Researcher: The target is a bacterial STAS domain-containing protein.

Target sequence: MGHFQVDIQFADDVAIFKTSGYINDLGGEKIEKQCEDVLREGYRKVIINLSDSPIINSIGISILIGIVDRINKAEGNVFFTNVTNSNSRVFDFMGLSKYAPIFRTVEDAVRHVSGQA

Starting minibinder sequence: NSPEELIEKLREILERVIKFLKERKGGRFTKDDRKELAKIIEQLIRLLEEMEEEEEEEEEKDQ

Predicted starting complex, target first:
Amino acid sequence: MGHFQVDIQFADDVAIFKTSGYINDLGGEKIEKQCEDVLREGYRKVIINLSDSPIINSIGISILIGIVDRINKAEGNVFFTNVTNSNSRVFDFMGLSKYAPIFRTVEDAVRHVSGQA
Amino acid sequence: NSPEELIEKLREILERVIKFLKERKGGRFTKDDRKELAKIIEQLIRLLEEMEEEEEEEEEKDQ
Repeated sequence: MGHFQVDIQFADDVAIFKTSGYINDLGGEKIEKQCEDVLREGYRKVIINLSDSPIINSIGISILIGIVDRINKAEGNVFFTNVTNSNSRVFDFMGLSKYAPIFRTVEDAVRHVSGQA
Repeated sequence: NSPEELIEKLREILERVIKFLKERKGGRFTKDDRKELAKIIEQLIRLLEEMEEEEEEEEEKDQ
């Protein structure tokens, strides 16, 4: 199946998303829906693992910015993991990484969130 | 394109992004917000490419 997917795992109070496929308007909207669902369930810490989504277009990035903004305004935090160098450069230049830090792996992000560094 | 012009373009893009983020109510982006931000992001990517090209040209001149 060549369609976009979001798999969700939970570790304590953290929701961990793993996306697969192209993050465009359709993929971004699916991530957004899942984020709203976990916010509604009371989660405020979200890790987004991009290891299987190396390609993100400008609309996809705009949606991710909106997700980060929404969660930050709800006093939550977003973290990205497994970001390609190309995507990381764009995130850094835009200042997005100040609001949603980038970790190499999910394990690193979980340690940061749980304080088990 | 001079370094000063690229810096000015960068500042303009960043101010537009900051303005969009400050004007958002409740943290929701509308479809129109996404499209407008996407245009700014495309300009940012183009600016990053221009800065990389100028760095390469200056390295060649230093030879």

Modeller: All structures and binding changes here come from computational predictions for each variant, not from measurements.

Researcher: What happens with I to Q at position 41, in the binder's second helix?

Modeller: Predicted affinity falls sharply. I41 nestles among the target's S58, I61, S62 and M94, whereas the mutant cannot be placed reliably on the target. A polar amide probably suits this largely nonpolar spot poorly. The starting design remains the running best.

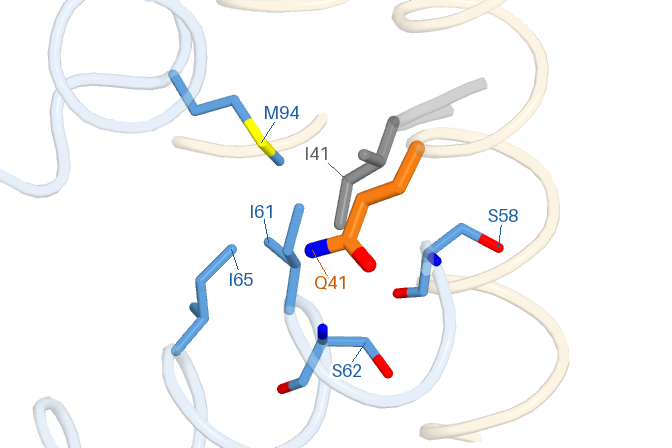
I to Q at position 41, with the old side chain gray, the new one orange, and target residues S58, I61, S62, I65 and M94 blue. Here and below, any dashes link polar atoms that lie close in one sampled model; the text follows the consensus of the predictions, so the two can differ.

Researcher: And G to K at position 27, in the loop between the binder's helices?

Modeller: It is predicted to be neutral. G27 only grazes the target's G66, D69, R70 and K73, and lysine just brushes D69 and K73. Elsewhere, the binder gains nonpolar contacts with target V90 and M94, while its R24 loses a backbone hydrogen bond to target K73. G27 stays.

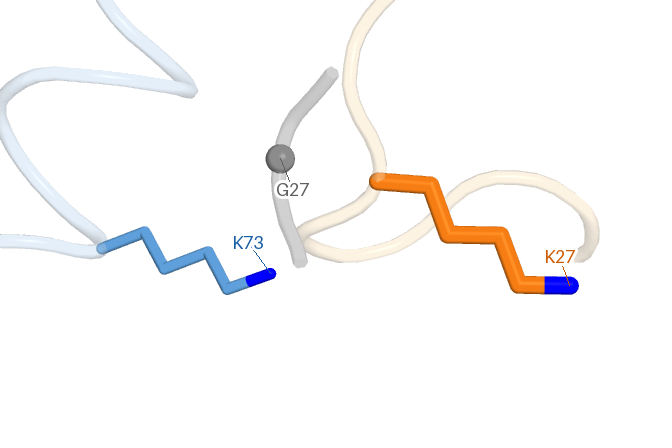
G to K at position 27 beside target K73, with the old binder laid onto the new pose.

Researcher: What about L to Q at position 44 together with L to A at position 48, both in the second helix?

Modeller: The pair brings a predicted loss and is dropped. L44 rests against the target's F93 and M94, and L48 against V90 and F93; the mutant has no dependable binding arrangement. Losing nonpolar cover over this patch is a likely cause, though neither mutation can be blamed individually.

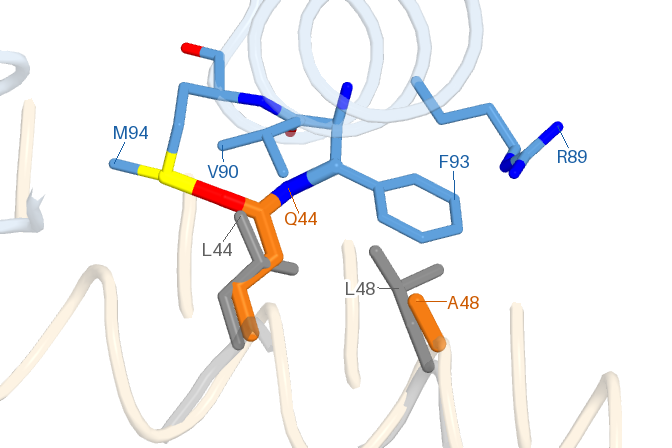
L to Q at position 44 and L to A at position 48, with target R89, V90, F93 and M94.

Researcher: How does I to M at position 45, in the same helix, fare?

Modeller: Predicted affinity rises, and this mutant becomes the running best. I45 touches target V90, while the longer, unbranched methionine reaches N57 and S58, which may be a better fit. Binder L14 and V17 also gain contacts with target F93 and M94, respectively. Binder R24 trades its hydrogen bond to K73 for a salt bridge with D69, while links to target E29 and S58 from binder R34 and E42 disappear.

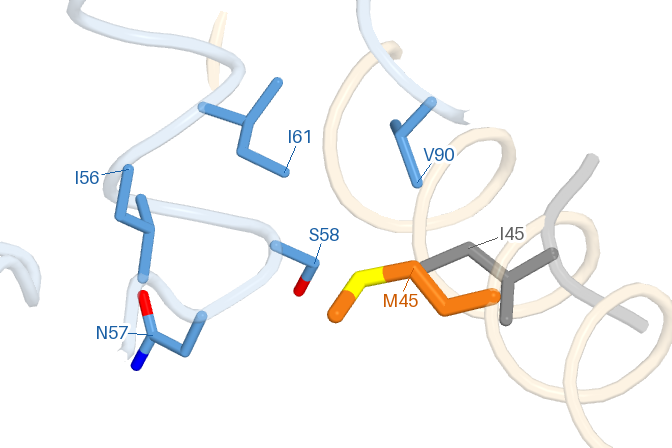
I to M at position 45, with target I56, N57, S58, I61 and V90.

Researcher: With M45 in place, what does L to K at position 14, in the first helix, do?

Modeller: Predicted affinity is essentially unchanged, so L14 stays. Both side chains lie against target F93, presumably because lysine's hydrocarbon stem can stand in for leucine.

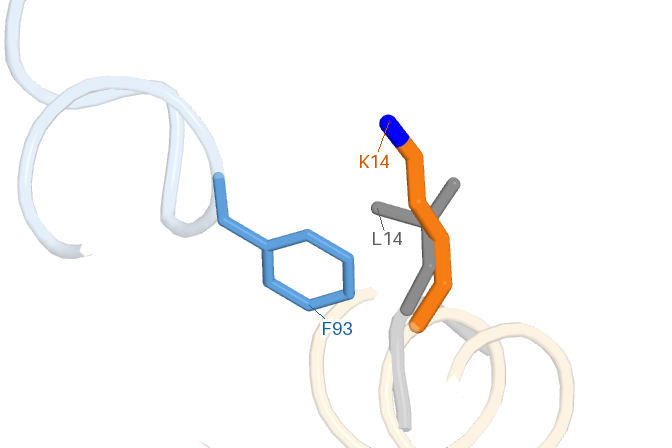
L to K at position 14, with target F93.

Researcher: And F to T at position 29, in the loop?

Modeller: That is predicted to be deleterious. The F29 ring covers the target's I65 and G66, but threonine makes no lasting contact, and binder R24 loses its salt bridge to target D69. Glycine leaves an open patch on a helix that a broad ring can plausibly fill. F29 is retained.

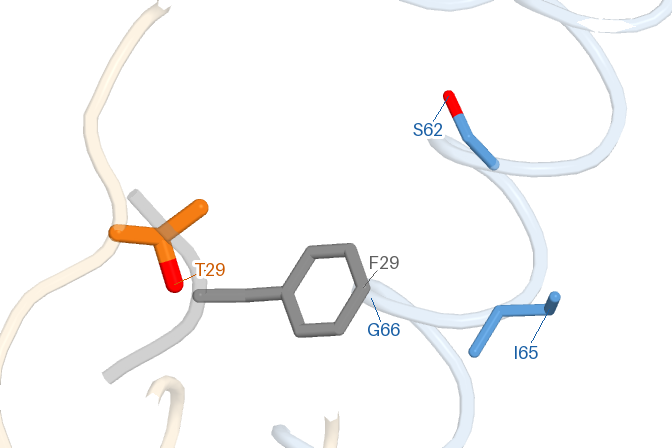
F to T at position 29, with target S62, I65 and G66.

Researcher: What about G to A at position 26, also in the loop?

Modeller: The mutant ranks about level and is not carried forward. G26 makes a backbone hydrogen bond to target K73, and alanine has no persistent contact, suggesting that this bond contributes little.

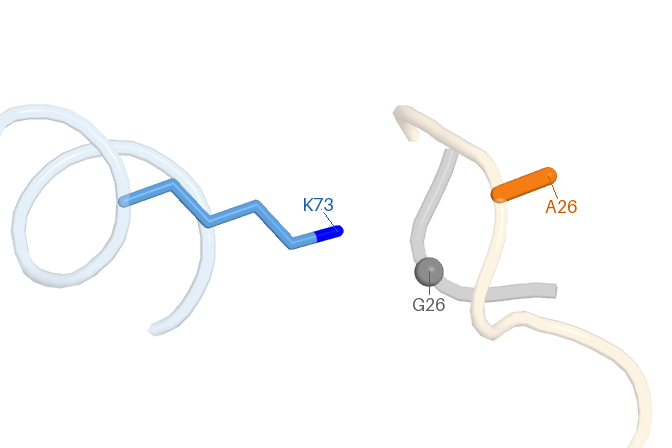
G to A at position 26, with target K73.

Researcher: What follows from A to H at position 38 plus I to L at position 41, in the second helix?

Modeller: A large predicted loss, so neither is kept. A38 sits against the target's S58 and I59, and I41 against S58, I61, S62 and M94. The mutant's placement is too uncertain to assign contacts. Histidine may crowd alanine's space, or leucine may have an unsuitable shape; the pair cannot separate these possibilities.

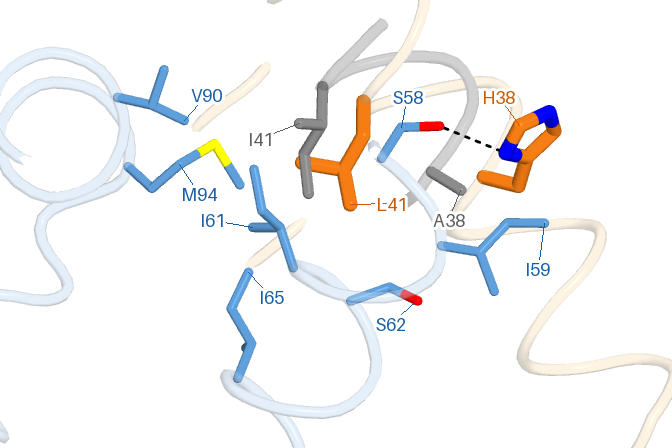
A to H at position 38 and I to L at position 41, with target S58, I59, I61, S62, I65, V90 and M94.

Researcher: And L to T at position 37, in that helix?

Modeller: The predicted effect is negative. L37 spans the target's S62, I65 and M94, while the shorter threonine reaches only S62. New contacts from binder L14 to target M94 and binder L48 to target F93 apparently do not compensate. L37 stays.

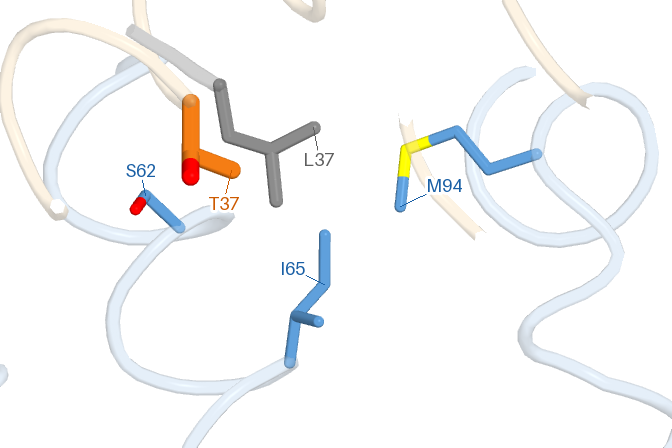
L to T at position 37, with target S62, I65 and M94.

Researcher: What about L to H at position 37?

Modeller: It also ranks lower than the running best and is dropped. Histidine keeps contact with target S62 and I65, even hydrogen bonding to S62, but misses M94. The binder's loop also loses contacts with target G66 and D69. Both replacements give up M94, which suggests that leucine's nonpolar reach matters more than an added hydrogen bond.

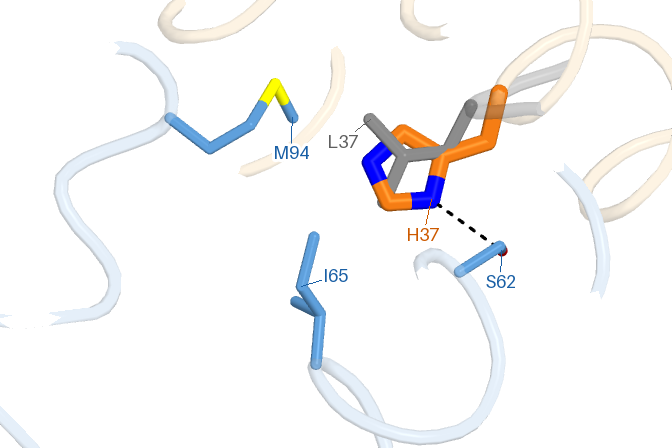
L to H at position 37, with target S62, I65 and M94.

Researcher: Back in the first helix, how does L to I at position 14 do?

Modeller: There is no appreciable predicted change, and leucine remains. Isoleucine touches target F93 just as leucine and lysine do, so this position seems tolerant of different shapes.

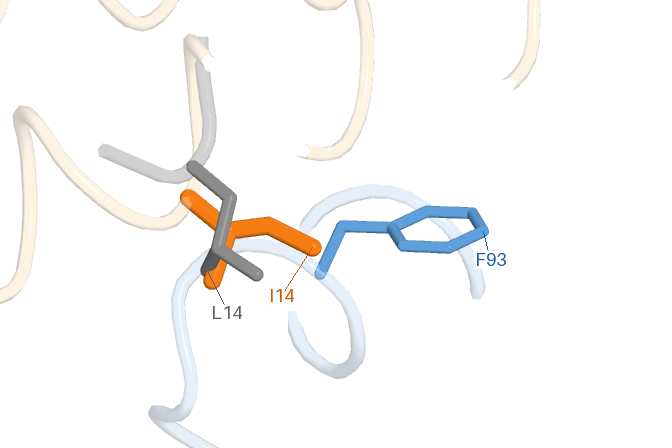
L to I at position 14, with target F93.

Researcher: And M to V at position 45?

Modeller: Predicted affinity falls, so M45 stays. Valine gives up the target's N57 and S58 for V90, as the original isoleucine had it. The binder also loses R24's salt bridge to target D69 and R34's backbone hydrogen bond to target S62. Both beta-branched residues rank below methionine, supporting the idea that length and flexibility help here.

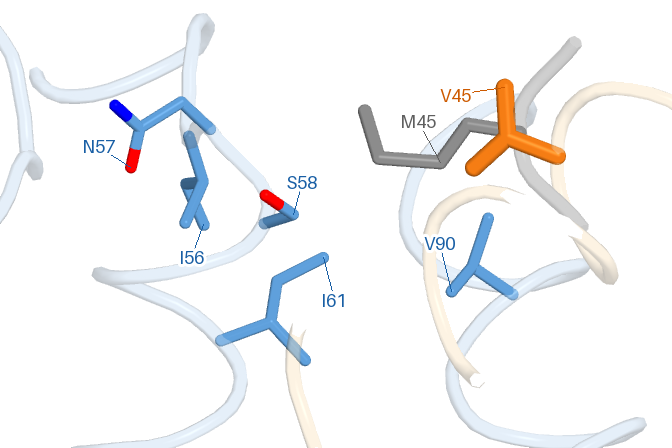
M to V at position 45, with target I56, N57, S58, I61 and V90.

Researcher: What does L to Y at position 21, in the first helix, do?

Modeller: It gives a large predicted gain and becomes part of the running best. L21 has no stable contact with the target, whereas tyrosine hydrogen bonds to the backbone of target M94. Its long, rigid ring probably holds the hydroxyl where it can anchor the first helix. The gain comes despite binder R24 losing its bridge to target D69 and binder L48 leaving target V90.

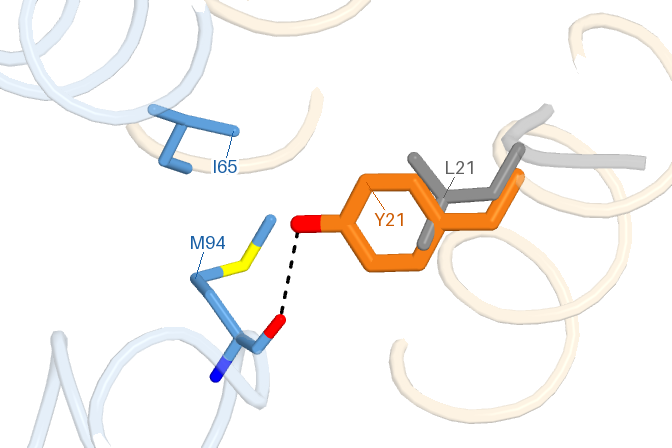
L to Y at position 21, with target I65 and M94.

Researcher: What about Y to H at position 21 combined with R to K at position 34, in the second helix?

Modeller: The predicted effect is strongly negative, and the pair is discarded. Histidine only skims target M94, without the hydrogen bond. K34 preserves arginine's salt bridge with target E32 and backbone hydrogen bond to S62, but loses contact with I63. The missing tyrosine bond is a plausible cause, although the mutations are not separated.

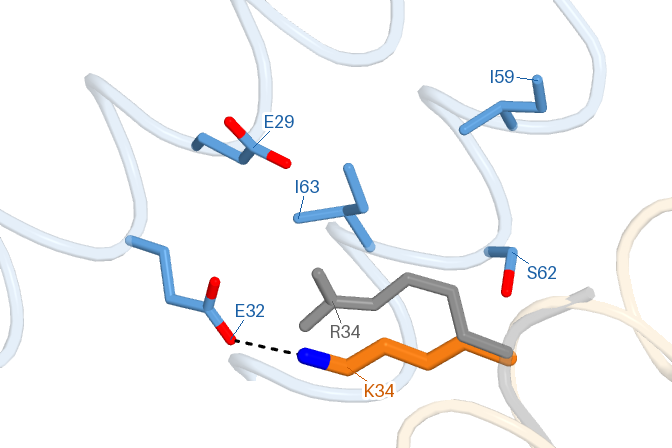
R to K at position 34, with target E29, E32, I59, S62 and I63.

Researcher: And R to K at position 34 combined with L to F at position 48?

Modeller: This pair is predicted to be beneficial, and both join the running best. K34 again holds target E32 and S62 without I63. L48 by now touches only target R89, while the larger phenylalanine covers both R89 and V90. Binder R24 and R28 also gain salt bridges to target D69 and E36, respectively. Neither mutation can take sole credit, but lysine's acceptability here points toward histidine as the problem in the previous mutant.

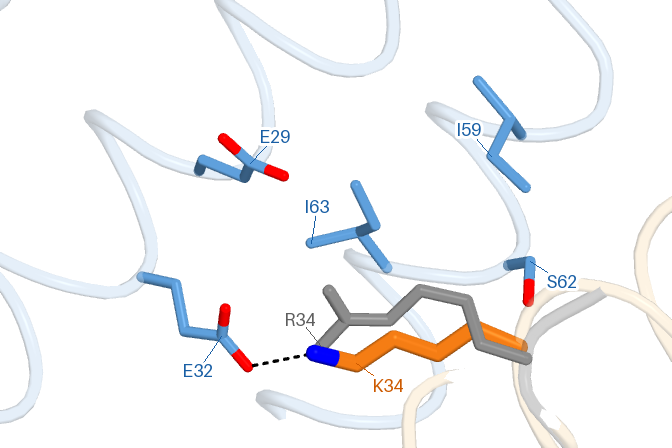
R to K at position 34, shown among target E29, E32, I59, S62 and I63.

Researcher: How about L to K at position 14 with G to R at position 27?

Modeller: Predicted affinity holds about steady, and neither is adopted. K14 keeps leucine's contact with target F93 and adds a hydrogen bond to its backbone. R27 makes a backbone hydrogen bond to target K73, which glycine only brushes. Binder Y21 gains contact with target I65, but binder R24 loses its bridge to D69, so the changes may offset each other.

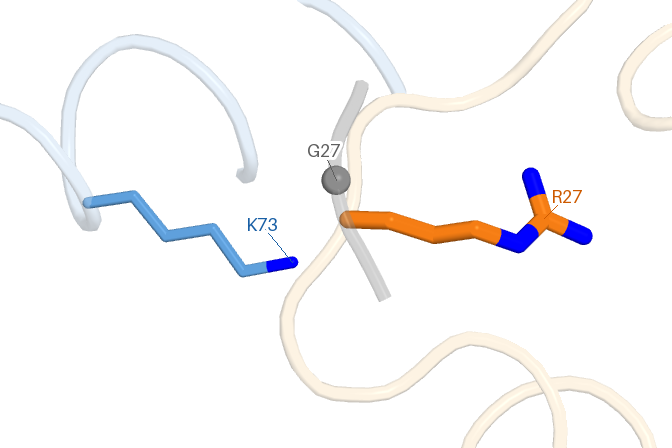
G to R at position 27, with target K73.

Researcher: Which design is best overall?

Modeller: The one carrying L to Y at position 21, R to K at position 34, I to M at position 45 and L to F at position 48. It ranks far higher than the start, and its interface is predicted with confidence.

Final sequence: NSPEELIEKLREILERVIKFYKERKGGRFTKDDKKELAKIIEQLMRLFEEMEEEEEEEEEKDQ

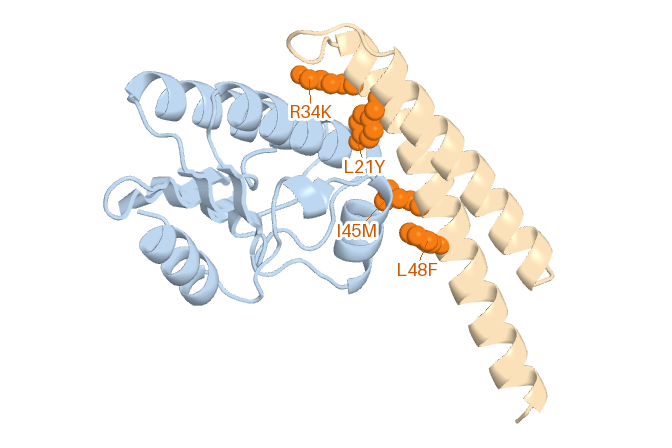
The whole final complex, with the target pale blue, the binder pale orange and side chains that differ from the start as orange spheres.

Researcher: What does this target want from a binder?

Modeller: The predictions favor a nonpolar face on the binder's second helix. L37 and I41 cover the target's surface around I61, S62, I65 and M94, with small A38 beside S58 and I59. Long, flexible M45 reaches target N57 and S58, while L44 and F48 cover the region of R89, V90 and F93. Beyond that helix, they favor an aromatic ring at binder position 29, over target I65 and G66, and a tyrosine at position 21 that can hydrogen bond to the backbone of target M94.

Around this core, the best design pairs binder R24, R28, K34 and E52 with target D69, E36, E32 and R89, respectively, though no mutant isolates the value of these salt bridges. Binder positions 14, 26 and 27 tolerate the replacements tried, without predicted gain.

The predictions argue against polar residues at binder positions 37 and 41, threonine at 29 and beta-branched residues at 45. Less certainly, since the evidence comes from paired mutations, they disfavor histidine at 21, added bulk at 38 alongside a reshaped 41, and stripping the large nonpolar side chains from 44 and 48.